A binder at this site has to cover a largely helical, hydrophobic surface while accommodating the charged and polar side chains scattered around it. The target is an RGS domain-containing protein from Rhizophagus clarus, possibly a single domain of it, and the binder is a nanobody. All structures and binding outcomes here are computed, not measured.

Target sequence: MTSSSSVSFPVLVEVVQKYNTEGLIKFLRNEETLKEIHFNKTFFKRLYDEEIMGHLFLKLTRQEFREFRMKIRPALELEEFVENLSMYNNYEQVFLH

Starting nanobody: QVQLQESGGGLVQAGGSLRLSCAASGSINKFDVMGWYRQAPGKEREFVAAIGGFDVTVYADSVKGRFTISRDNAKNTVYLQMNSLKPEDTAVYYCAVIRFSRRIKTYWGQGTQVTVSS

Structure prediction before any mutation:
Amino acid sequence: MTSSSSVSFPVLVEVVQKYNTEGLIKFLRNEETLKEIHFNKTFFKRLYDEEIMGHLFLKLTRQEFREFRMKIRPALELEEFVENLSMYNNYEQVFLH
Amino acid sequence: QVQLQESGGGLVQAGGSLRLSCAASGSINKFDVMGWYRQAPGKEREFVAAIGGFDVTVYADSVKGRFTISRDNAKNTVYLQMNSLKPEDTAVYYCAVIRFSRRIKTYWGQGTQVTVSS
């Protein structure tokens, strides 16, 4: 647990939550830690067709990613990425109360 | 590595304006979030404003409508236009770059003092 990340994490989450679908897709394609997931065009098409924007994306789990035709391992890795973004914000709230 | 240099701080009367600049050197990803935090004496560092990819902006409630953040991607420079300054805006203002990774990485500037006299 690092206290220096606690002041930055809520800002980062709020920025991602404001991305529209195009911005979200470009963010995911640029994210270095997700390069090995090998997003396919079906996954991105689904995000576009369902108008998944940043705030909704951060609520998705492995089940939704599997429904987007992701294999089990990439879906778990993407879920972990989303949970890490959310966990720092929730962790700070829990431990500060 | 990213290095940050703030400028533009100073002494100003309440109601006045200042424009802060922060030049970033090193590798900057266009999806890095750039922003400003401030720390007043005896208080914790608090968020002020940030700008992310596609010029998405976020502001603390205490500065909305008075402060405007902007970025010049060609110069890797972020700006904070501060209008209608109040004595409670007095603080050291720190530029920050927040980078996505498996761990969040935040790069901090050295800070620039803003003093608003009543």
């Amino acid at each position: 647990m690092t206290s220096s990340s606690s002041v930055s994490f809520p800002v980062l989450v709020e920025v991602v939550q404001k991305y529209n679908t195009e911005g979200l897709i470009k963010f995911l394609r640029n994210e270095e830690t997700l390069k090995e997931i090998h997003f396919n065009k079906t996954f991105f098409k689904r995000l576009y067709d369902e108008e998944i924007m940043g705030h909704l994306f951060l609520k998705l789990t492995r089940q939704e990613f599997r429904e987007f035709r992701m294999k089990i391992r990439p879906a778990l890795e993407l879920e972990e990425f989303v949970e890490n973004l959310s966990m720092y914000n929730n962790y700070e709230q829990v431990f500060l109360h | 590595q990213v290095q940050l240099q703030e400028s533009g701080g100073g002494l100003v009367q309440a109601g006045g304006s200042l424009r802060l600049s922060c030049a970033a050197s090193g590798s900057i990803n266009k999806f890095d979030v750039m922003g400003w935090y401030r720390q007043a004496p005896g208080k914790e560092r608090e968020f002020v404003a940030a700008i992310g990819g596609f010029d998405v902006t976020v502001y603390a409630d205490s500065v909305k409508g008075r402060f405007t953040i902007s970025r010049d991607n060609a110069k890797n420079t972020v700006y904070l236009q501060m209008n209608s300054l109040k004595p409670e805006d007095t603080a050291v203002y720190y530029c920050a770059v927040i980078r996505f990774s498996r761990r969040i990485k935040t790069y901090w500037g050295q800070g620039t003092q803003v003093t608003v006299s009543s």

Numbering runs sequentially along each chain. Initially, the nanobody's CDR1 lies near target Lys26, Phe27 and Asn30, CDR2 runs along Val15, Lys18 and Tyr19, and CDR3 covers Leu12 and its neighbors. Each candidate is compared with the parent, the leading design at that point.

## Candidate 1

With p.Phe100Val/p.Ser101Gly in CDR3, predicted binding is essentially unchanged. Valine reaches the same target residues as phenylalanine (Leu12, Phe81 and Leu85), and position 101 remains peripheral. Binder Arg102 gains a backbone hydrogen bond to target Asn84, without net benefit. The starting design remains the parent.

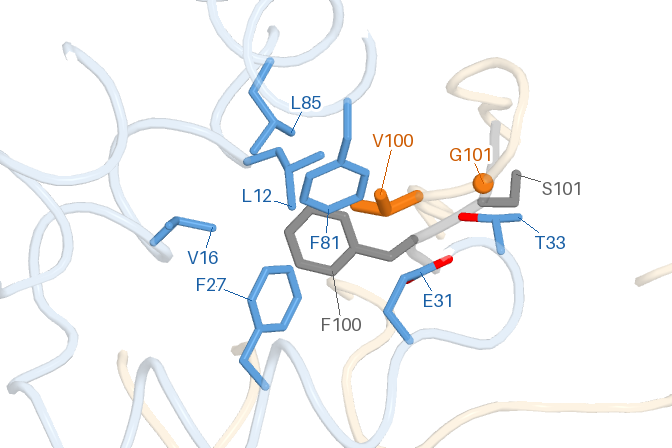
Changes p.Phe100Val/p.Ser101Gly near target Leu12, Glu31, Phe81 and Leu85, with old side chains gray, new ones orange and target residues blue. Each close-up shows one of several predicted models, with close polar atoms joined by dashes; the description keeps to bonds found in a majority of the models.

## Candidate 2

The CDR2 pair p.Phe54Asp/p.Thr57Glu is expected to enhance affinity. Phe54 merely rested against target Gly23 and Lys26, whereas Asp54 keeps the Gly23 contact and forms a salt bridge with Lys26. Position 57 loses its backbone hydrogen bond to target Lys18. Charge pairing is the likeliest benefit, though neither change is isolated. Both carry forward.

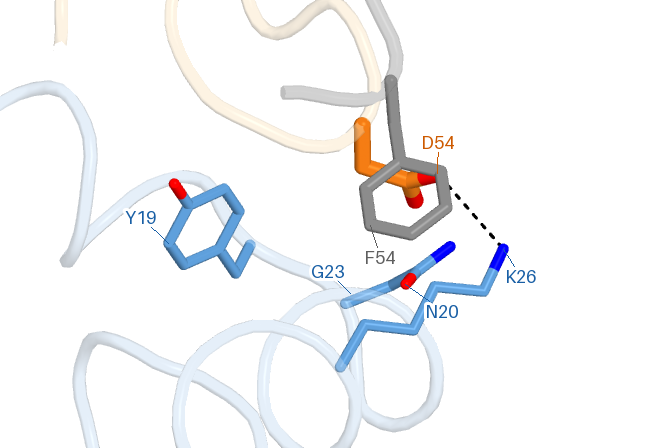
Change p.Phe54Asp beside target Tyr19, Gly23 and Lys26.

## Candidate 3

In CDR1, p.Val33Asp is computed to be strongly unfavorable. Val33 touches target Val15, and with aspartate there the complex cannot be modelled reliably. A carboxylate on this hydrophobic surface would probably shed water without finding a compensating partner.

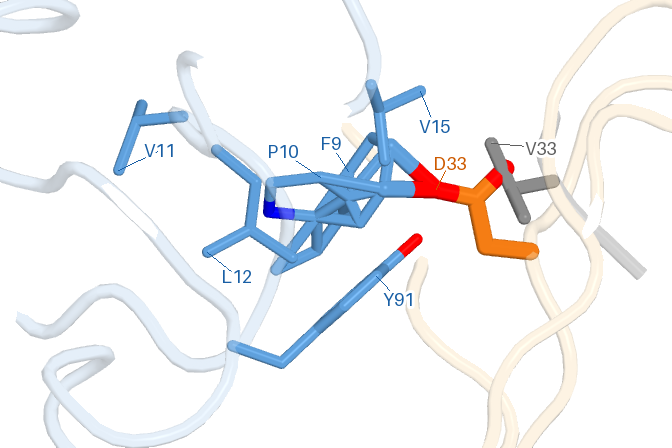
Change p.Val33Asp near target Val11, Leu12 and Val15.

## Candidate 4

Combining p.Phe31Tyr/p.Gly53Leu gives a poorer predicted binder. In CDR1, Phe31 touched target Tyr19, Lys26, Phe27 and Asn30; tyrosine retains only Asn30, adding a hydrogen bond to it. In CDR2, Leu53 preserves the backbone hydrogen bond to Tyr19 and leans against Tyr19 and Phe27, perhaps displacing the neighboring ring. Either change could be responsible.

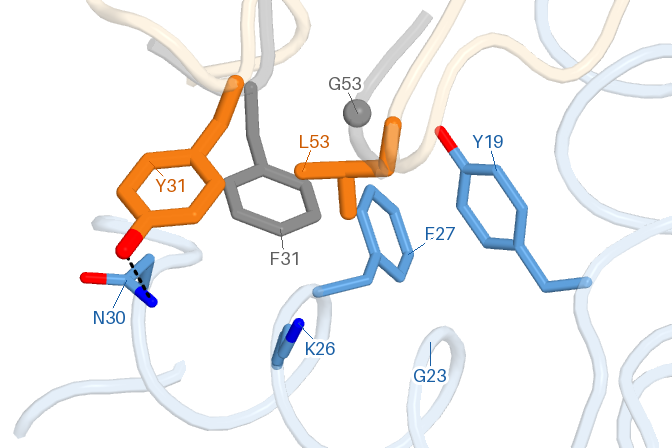
Changes p.Phe31Tyr/p.Gly53Leu among target Tyr19, Lys26, Phe27 and Asn30.

## Candidate 5

On its own, p.Gly53Met is expected to hurt. Gly53 hydrogen-bonds to target Tyr19 through its backbone, and the methionine variant has no dependable placement. A side chain may disturb this close approach, but the contacts cannot confirm that.

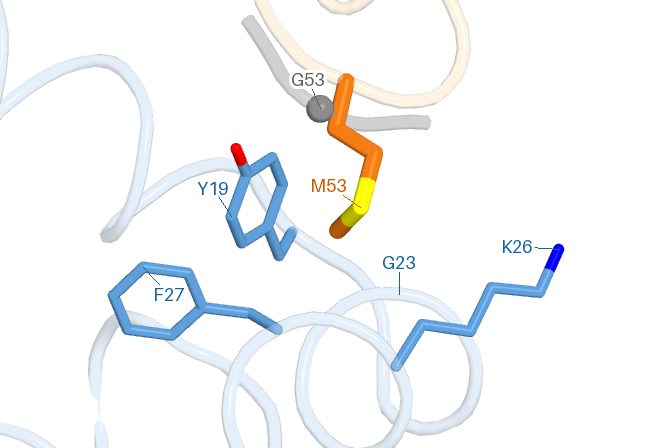
Change p.Gly53Met near target Tyr19, Lys26 and Phe27.

## Candidate 6

The pair p.Phe31Tyr/p.Val58Thr comes out far behind in the prediction. Both changes add a hydroxyl to a nonpolar side chain: Phe31 lay against target Phe27 and its neighbors, and Val58, in CDR2, against Glu14 and Val15. Burying hydroxyls can be costly, but without a trustworthy model the cause stays open.

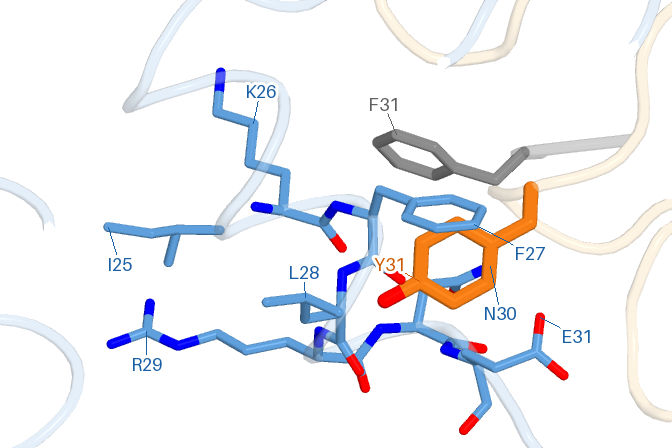
Change p.Phe31Tyr, overlaid on the parent's pose, near target Lys26, Phe27 and Asn30.

## Candidate 7

In CDR2, p.Val56Trp is expected to reduce affinity sharply. Valine nestles among target Val15, Lys18 and Tyr19, while the tryptophan variant cannot be positioned with confidence. The indole is probably too bulky for that space.

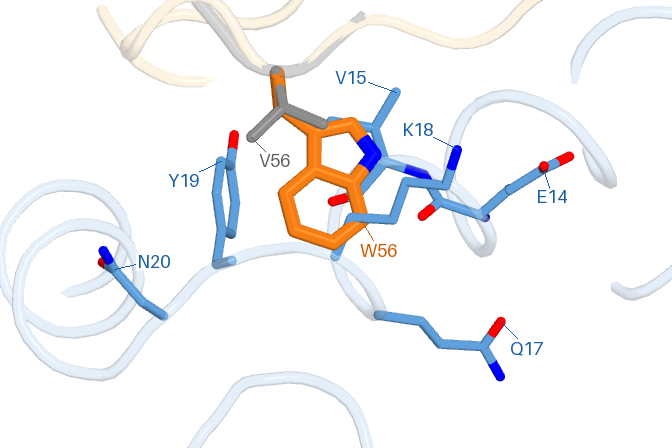
Change p.Val56Trp, overlaid on the parent's pose, near target Val15, Lys18 and Tyr19.

## Candidate 8

The change p.Gly53Lys makes a much poorer predicted binder. No credible arrangement emerges to replace the one in which glycine's backbone bonds to target Tyr19. Lysine adds both length and charge, and their effects cannot be separated here.

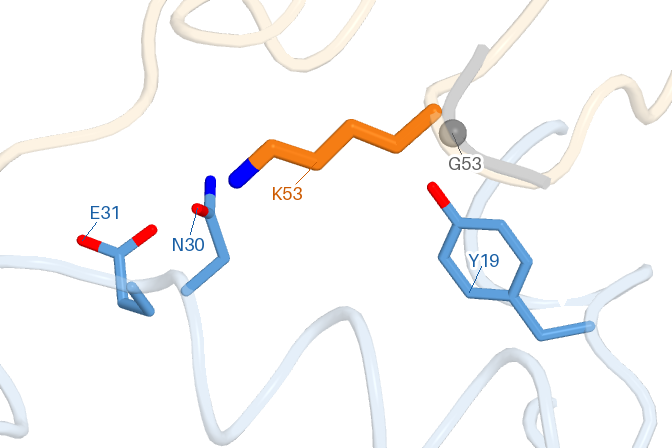
Change p.Gly53Lys, overlaid on the parent's pose, near target Tyr19, Asn30 and Glu31.

## Candidate 9

Together, p.Gly52Phe/p.Ser101Arg are computed to be highly unfavorable. In the parent, Gly52 of CDR2 only grazes target Val15 and Tyr19, and Ser101 of CDR3 skims Glu31 and Thr33. Both become much larger, and the variant's binding mode is too uncertain to show whether either fits.

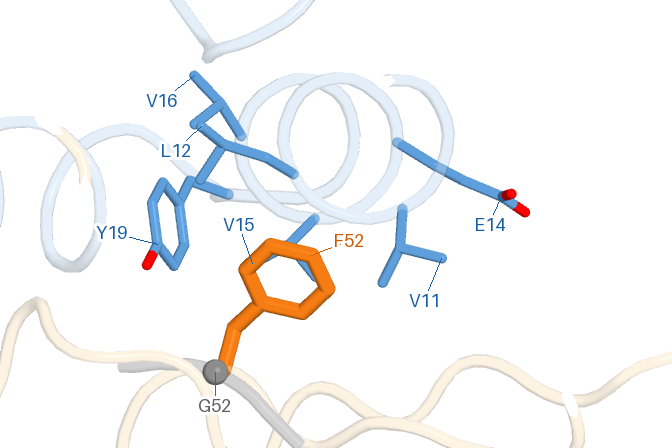
Change p.Gly52Phe, overlaid on the parent's pose, near target Leu12, Val15 and Tyr19.

## Candidate 10

Taken alone, p.Gly52Phe falls far behind in the prediction. The complex is again unresolved, so this change is sufficient to account for the previous loss. Glycine's faint contact with target Val15 and Tyr19 apparently does not signal room for a ring.

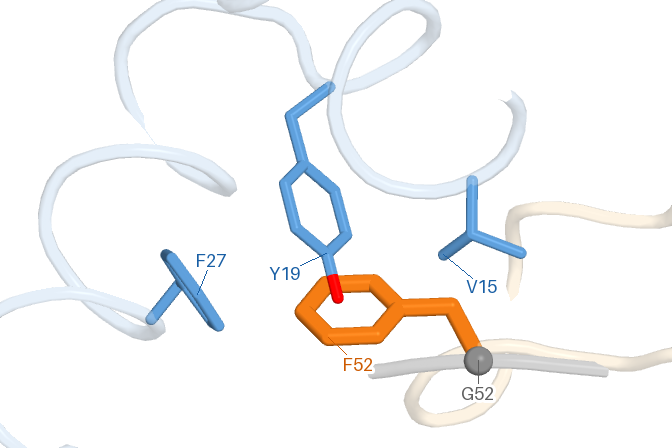
Change p.Gly52Phe, overlaid on the parent's pose, near target Val15, Tyr19 and Phe27.

## Candidate 11

The change p.Gly53Thr is expected to hurt badly. The modelling no longer settles on a complex, leaving the bond to target Tyr19 in doubt. Threonine is short but branched, and may restrict the CDR2 backbone.

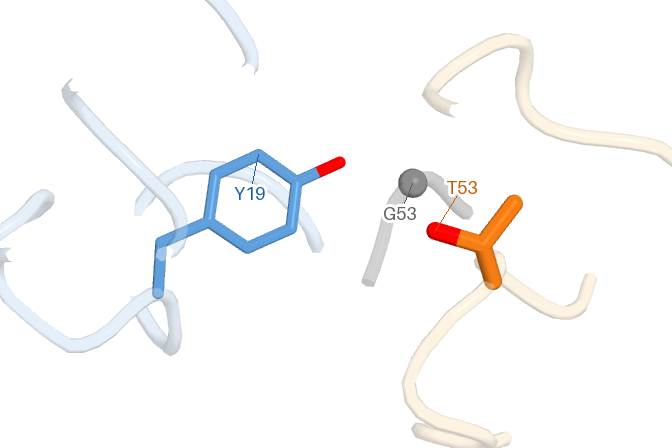
Change p.Gly53Thr beside target Tyr19.

## Candidate 12

With p.Gly53Ala, affinity is expected to drop steeply. Just a methyl group beside target Tyr19 leaves the placement uncertain. Since the larger methionine costs less, bulk alone cannot explain this series. The loop may need a backbone conformation that glycine adopts most easily.

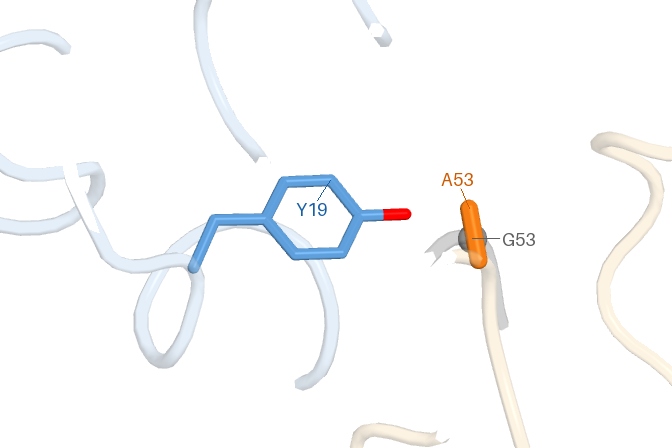
Change p.Gly53Ala beside target Tyr19.

## Candidate 13

By itself, p.Ser101Gly comes out ahead in the prediction. Glycine, like serine, hardly reaches target Glu31 and Thr33, but binder Val33 and Ile98 now touch target Leu12. Added flexibility may let CDR3 settle closer. The valine in candidate 1 might have masked this benefit, although that parent differed. Gly101 carries forward.

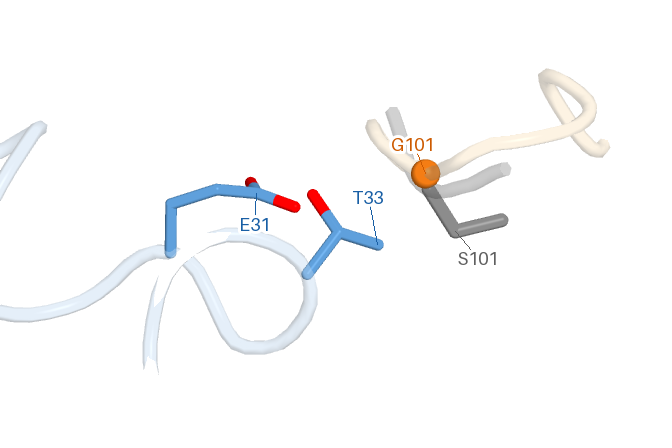
Change p.Ser101Gly near target Glu31 and Thr33.

## Candidate 14

The pair p.Val56Tyr/p.Arg102His is a far poorer predicted binder, with no reliable geometry. Val56 sat among target Val15, Lys18 and Tyr19, while Arg102 in CDR3 only brushed Thr33 and Glu80. The earlier tryptophan result points to crowding at 56, though histidine may contribute.

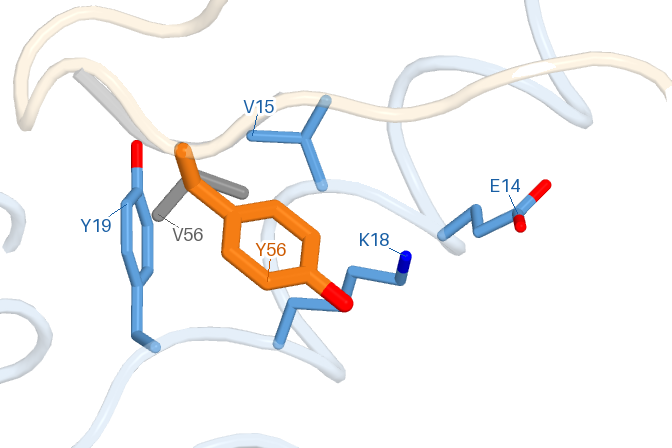
Change p.Val56Tyr, overlaid on the parent's pose, near target Val15, Lys18 and Tyr19.

## Candidate 15

Introducing p.Glu57Tyr/p.Ile104Tyr is computed to be unfavorable. In the current parent, Glu57 has regained the backbone hydrogen bond to target Lys18, which Tyr57 loses. In CDR3, Tyr104 keeps isoleucine's contacts with target Leu12 and Tyr88 but gives up Phe9. Binder Phe100 also leaves target Phe27, so the cost may be shared.

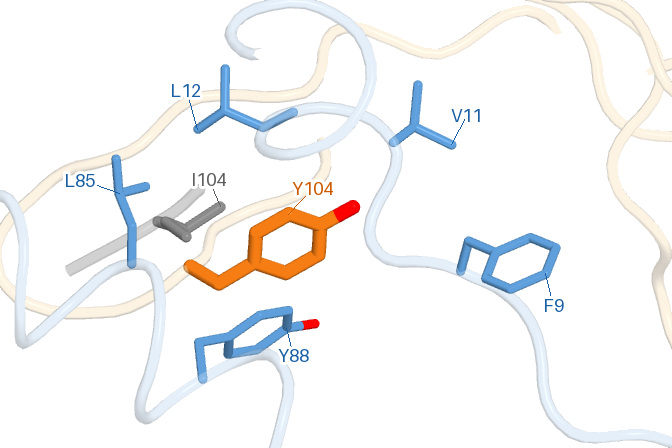
Change p.Ile104Tyr near target Phe9, Leu12 and Tyr88.

## Candidate 16

The combination p.Asp54Val/p.Phe100Val is expected to reduce affinity. Val54 touches target Tyr19 and Gly23 but cannot form the Lys26 salt bridge. Val100 stays on the hydrophobic patch, losing target Val16 while reaching Glu31 and Phe81. Binder Glu57's bond to Lys18 also disappears. The lost charge pair is a plausible cause, consistent with candidate 2, but is not isolated.

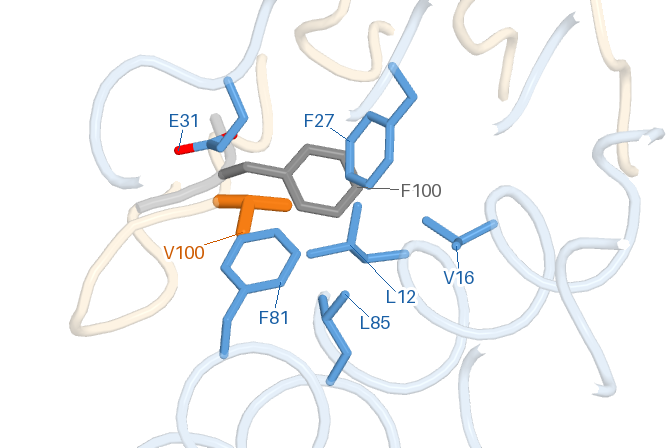
Change p.Phe100Val among target Leu12, Val16, Phe27, Phe81 and Leu85.

## Candidate 17

In CDR1, p.Phe31Asn is expected to enhance affinity greatly. Asparagine gives up the ring's contacts with target Tyr19 and Lys26, stays against Phe27 and Asn30, and hydrogen-bonds to Glu31 and the backbone of Phe27. Binder Lys30 also meets target Asn30. A compact amide seems to satisfy polar groups that phenylalanine could not. This becomes the parent.

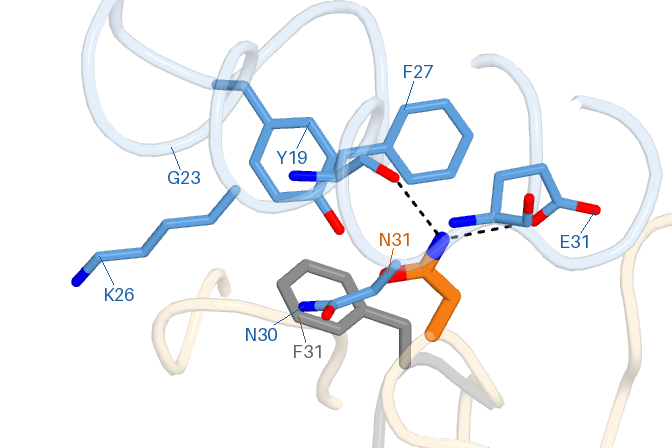
Change p.Phe31Asn near target Phe27, Asn30 and Glu31.

## Candidate 18

With p.Asn31Asp/p.Ile98Val, the design lands far behind in the prediction. Aspartate loses asparagine's hydrogen bonds and puts a negative charge close to target Glu31. In CDR3, the shorter Val98 keeps target Leu12 but no longer reaches Ser8 or Val11. Repulsion and thinner packing may both contribute.

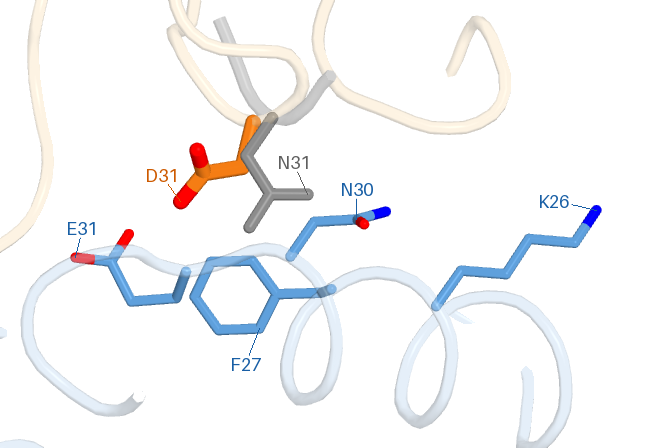
Change p.Asn31Asp near target Phe27, Asn30 and Glu31.

## Candidate 19

In CDR2, p.Ala50Leu is expected to hurt. Alanine scarcely met target Val11; leucine reaches Val15, but the nanobody shifts. Binder Ile104 and Thr106 pick up target Tyr88, while Asn31 loses its bond to Glu31 and framework Tyr37 loses its hold on Val7. The extra bulk seems to pry apart more useful interactions than it creates.

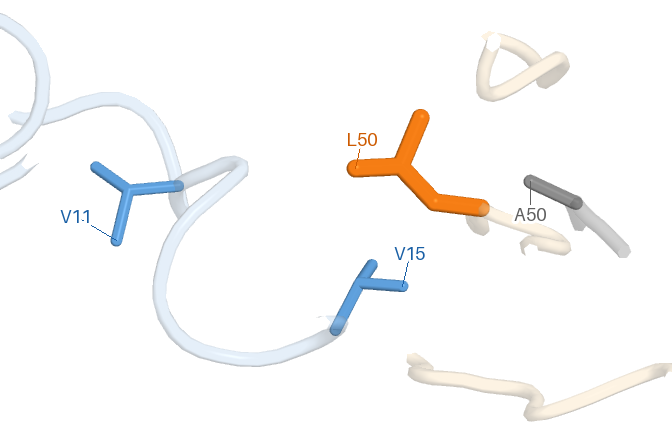
Change p.Ala50Leu near target Val11 and Val15.

## What the target asks of a binder

Candidate 17 is the best design overall, carrying p.Phe31Asn/p.Phe54Asp/p.Thr57Glu/p.Ser101Gly. It is a far better predicted binder than the starting nanobody, and its interface is modelled with confidence.

Final nanobody: QVQLQESGGGLVQAGGSLRLSCAASGSINKNDVMGWYRQAPGKEREFVAAIGGDDVEVYADSVKGRFTISRDNAKNTVYLQMNSLKPEDTAVYYCAVIRFGRRIKTYWGQGTQVTVSS

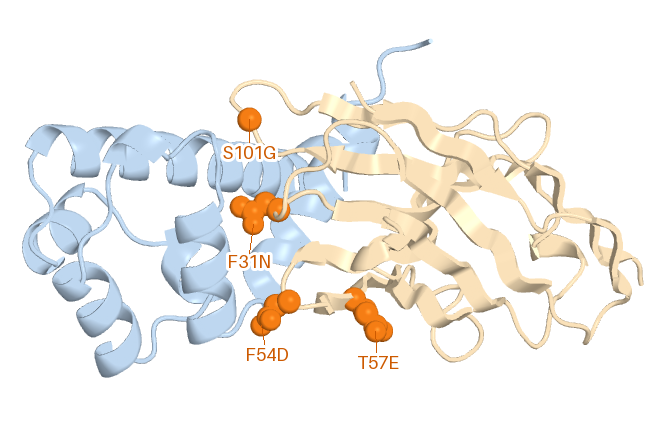
The final complex, with the target pale blue, the binder pale orange and side chains that differ from the start shown as orange spheres.

The predictions favor a hydrophobic center with well-matched polar edges. Binder Val33, Val56, Val58, Ile98, Phe100 and Ile104 cover the surface around target Val11, Leu12, Val15 and Phe27. Framework Tyr37, Phe47 and Trp108 extend that coverage toward target Val7, and Thr106 hydrogen-bonds to Ser8, though these four positions were never varied.

At the edges, the predictions favor a small, neutral hydrogen-bond donor at binder position 31, facing target Phe27 and Glu31. They also support an acid at 54, opposite Lys26, and an intact backbone bond from 57 to Lys18, although that evidence comes from paired changes. Glycine is preferred at 53, where the backbone meets Tyr19, and does better than serine at 101.

The computed results argue against charge at 33, aromatic bulk at 52 or 56, leucine at 50 and, less conclusively, an acid at 31. A position that makes little contact with this target does not necessarily have room for a larger side chain.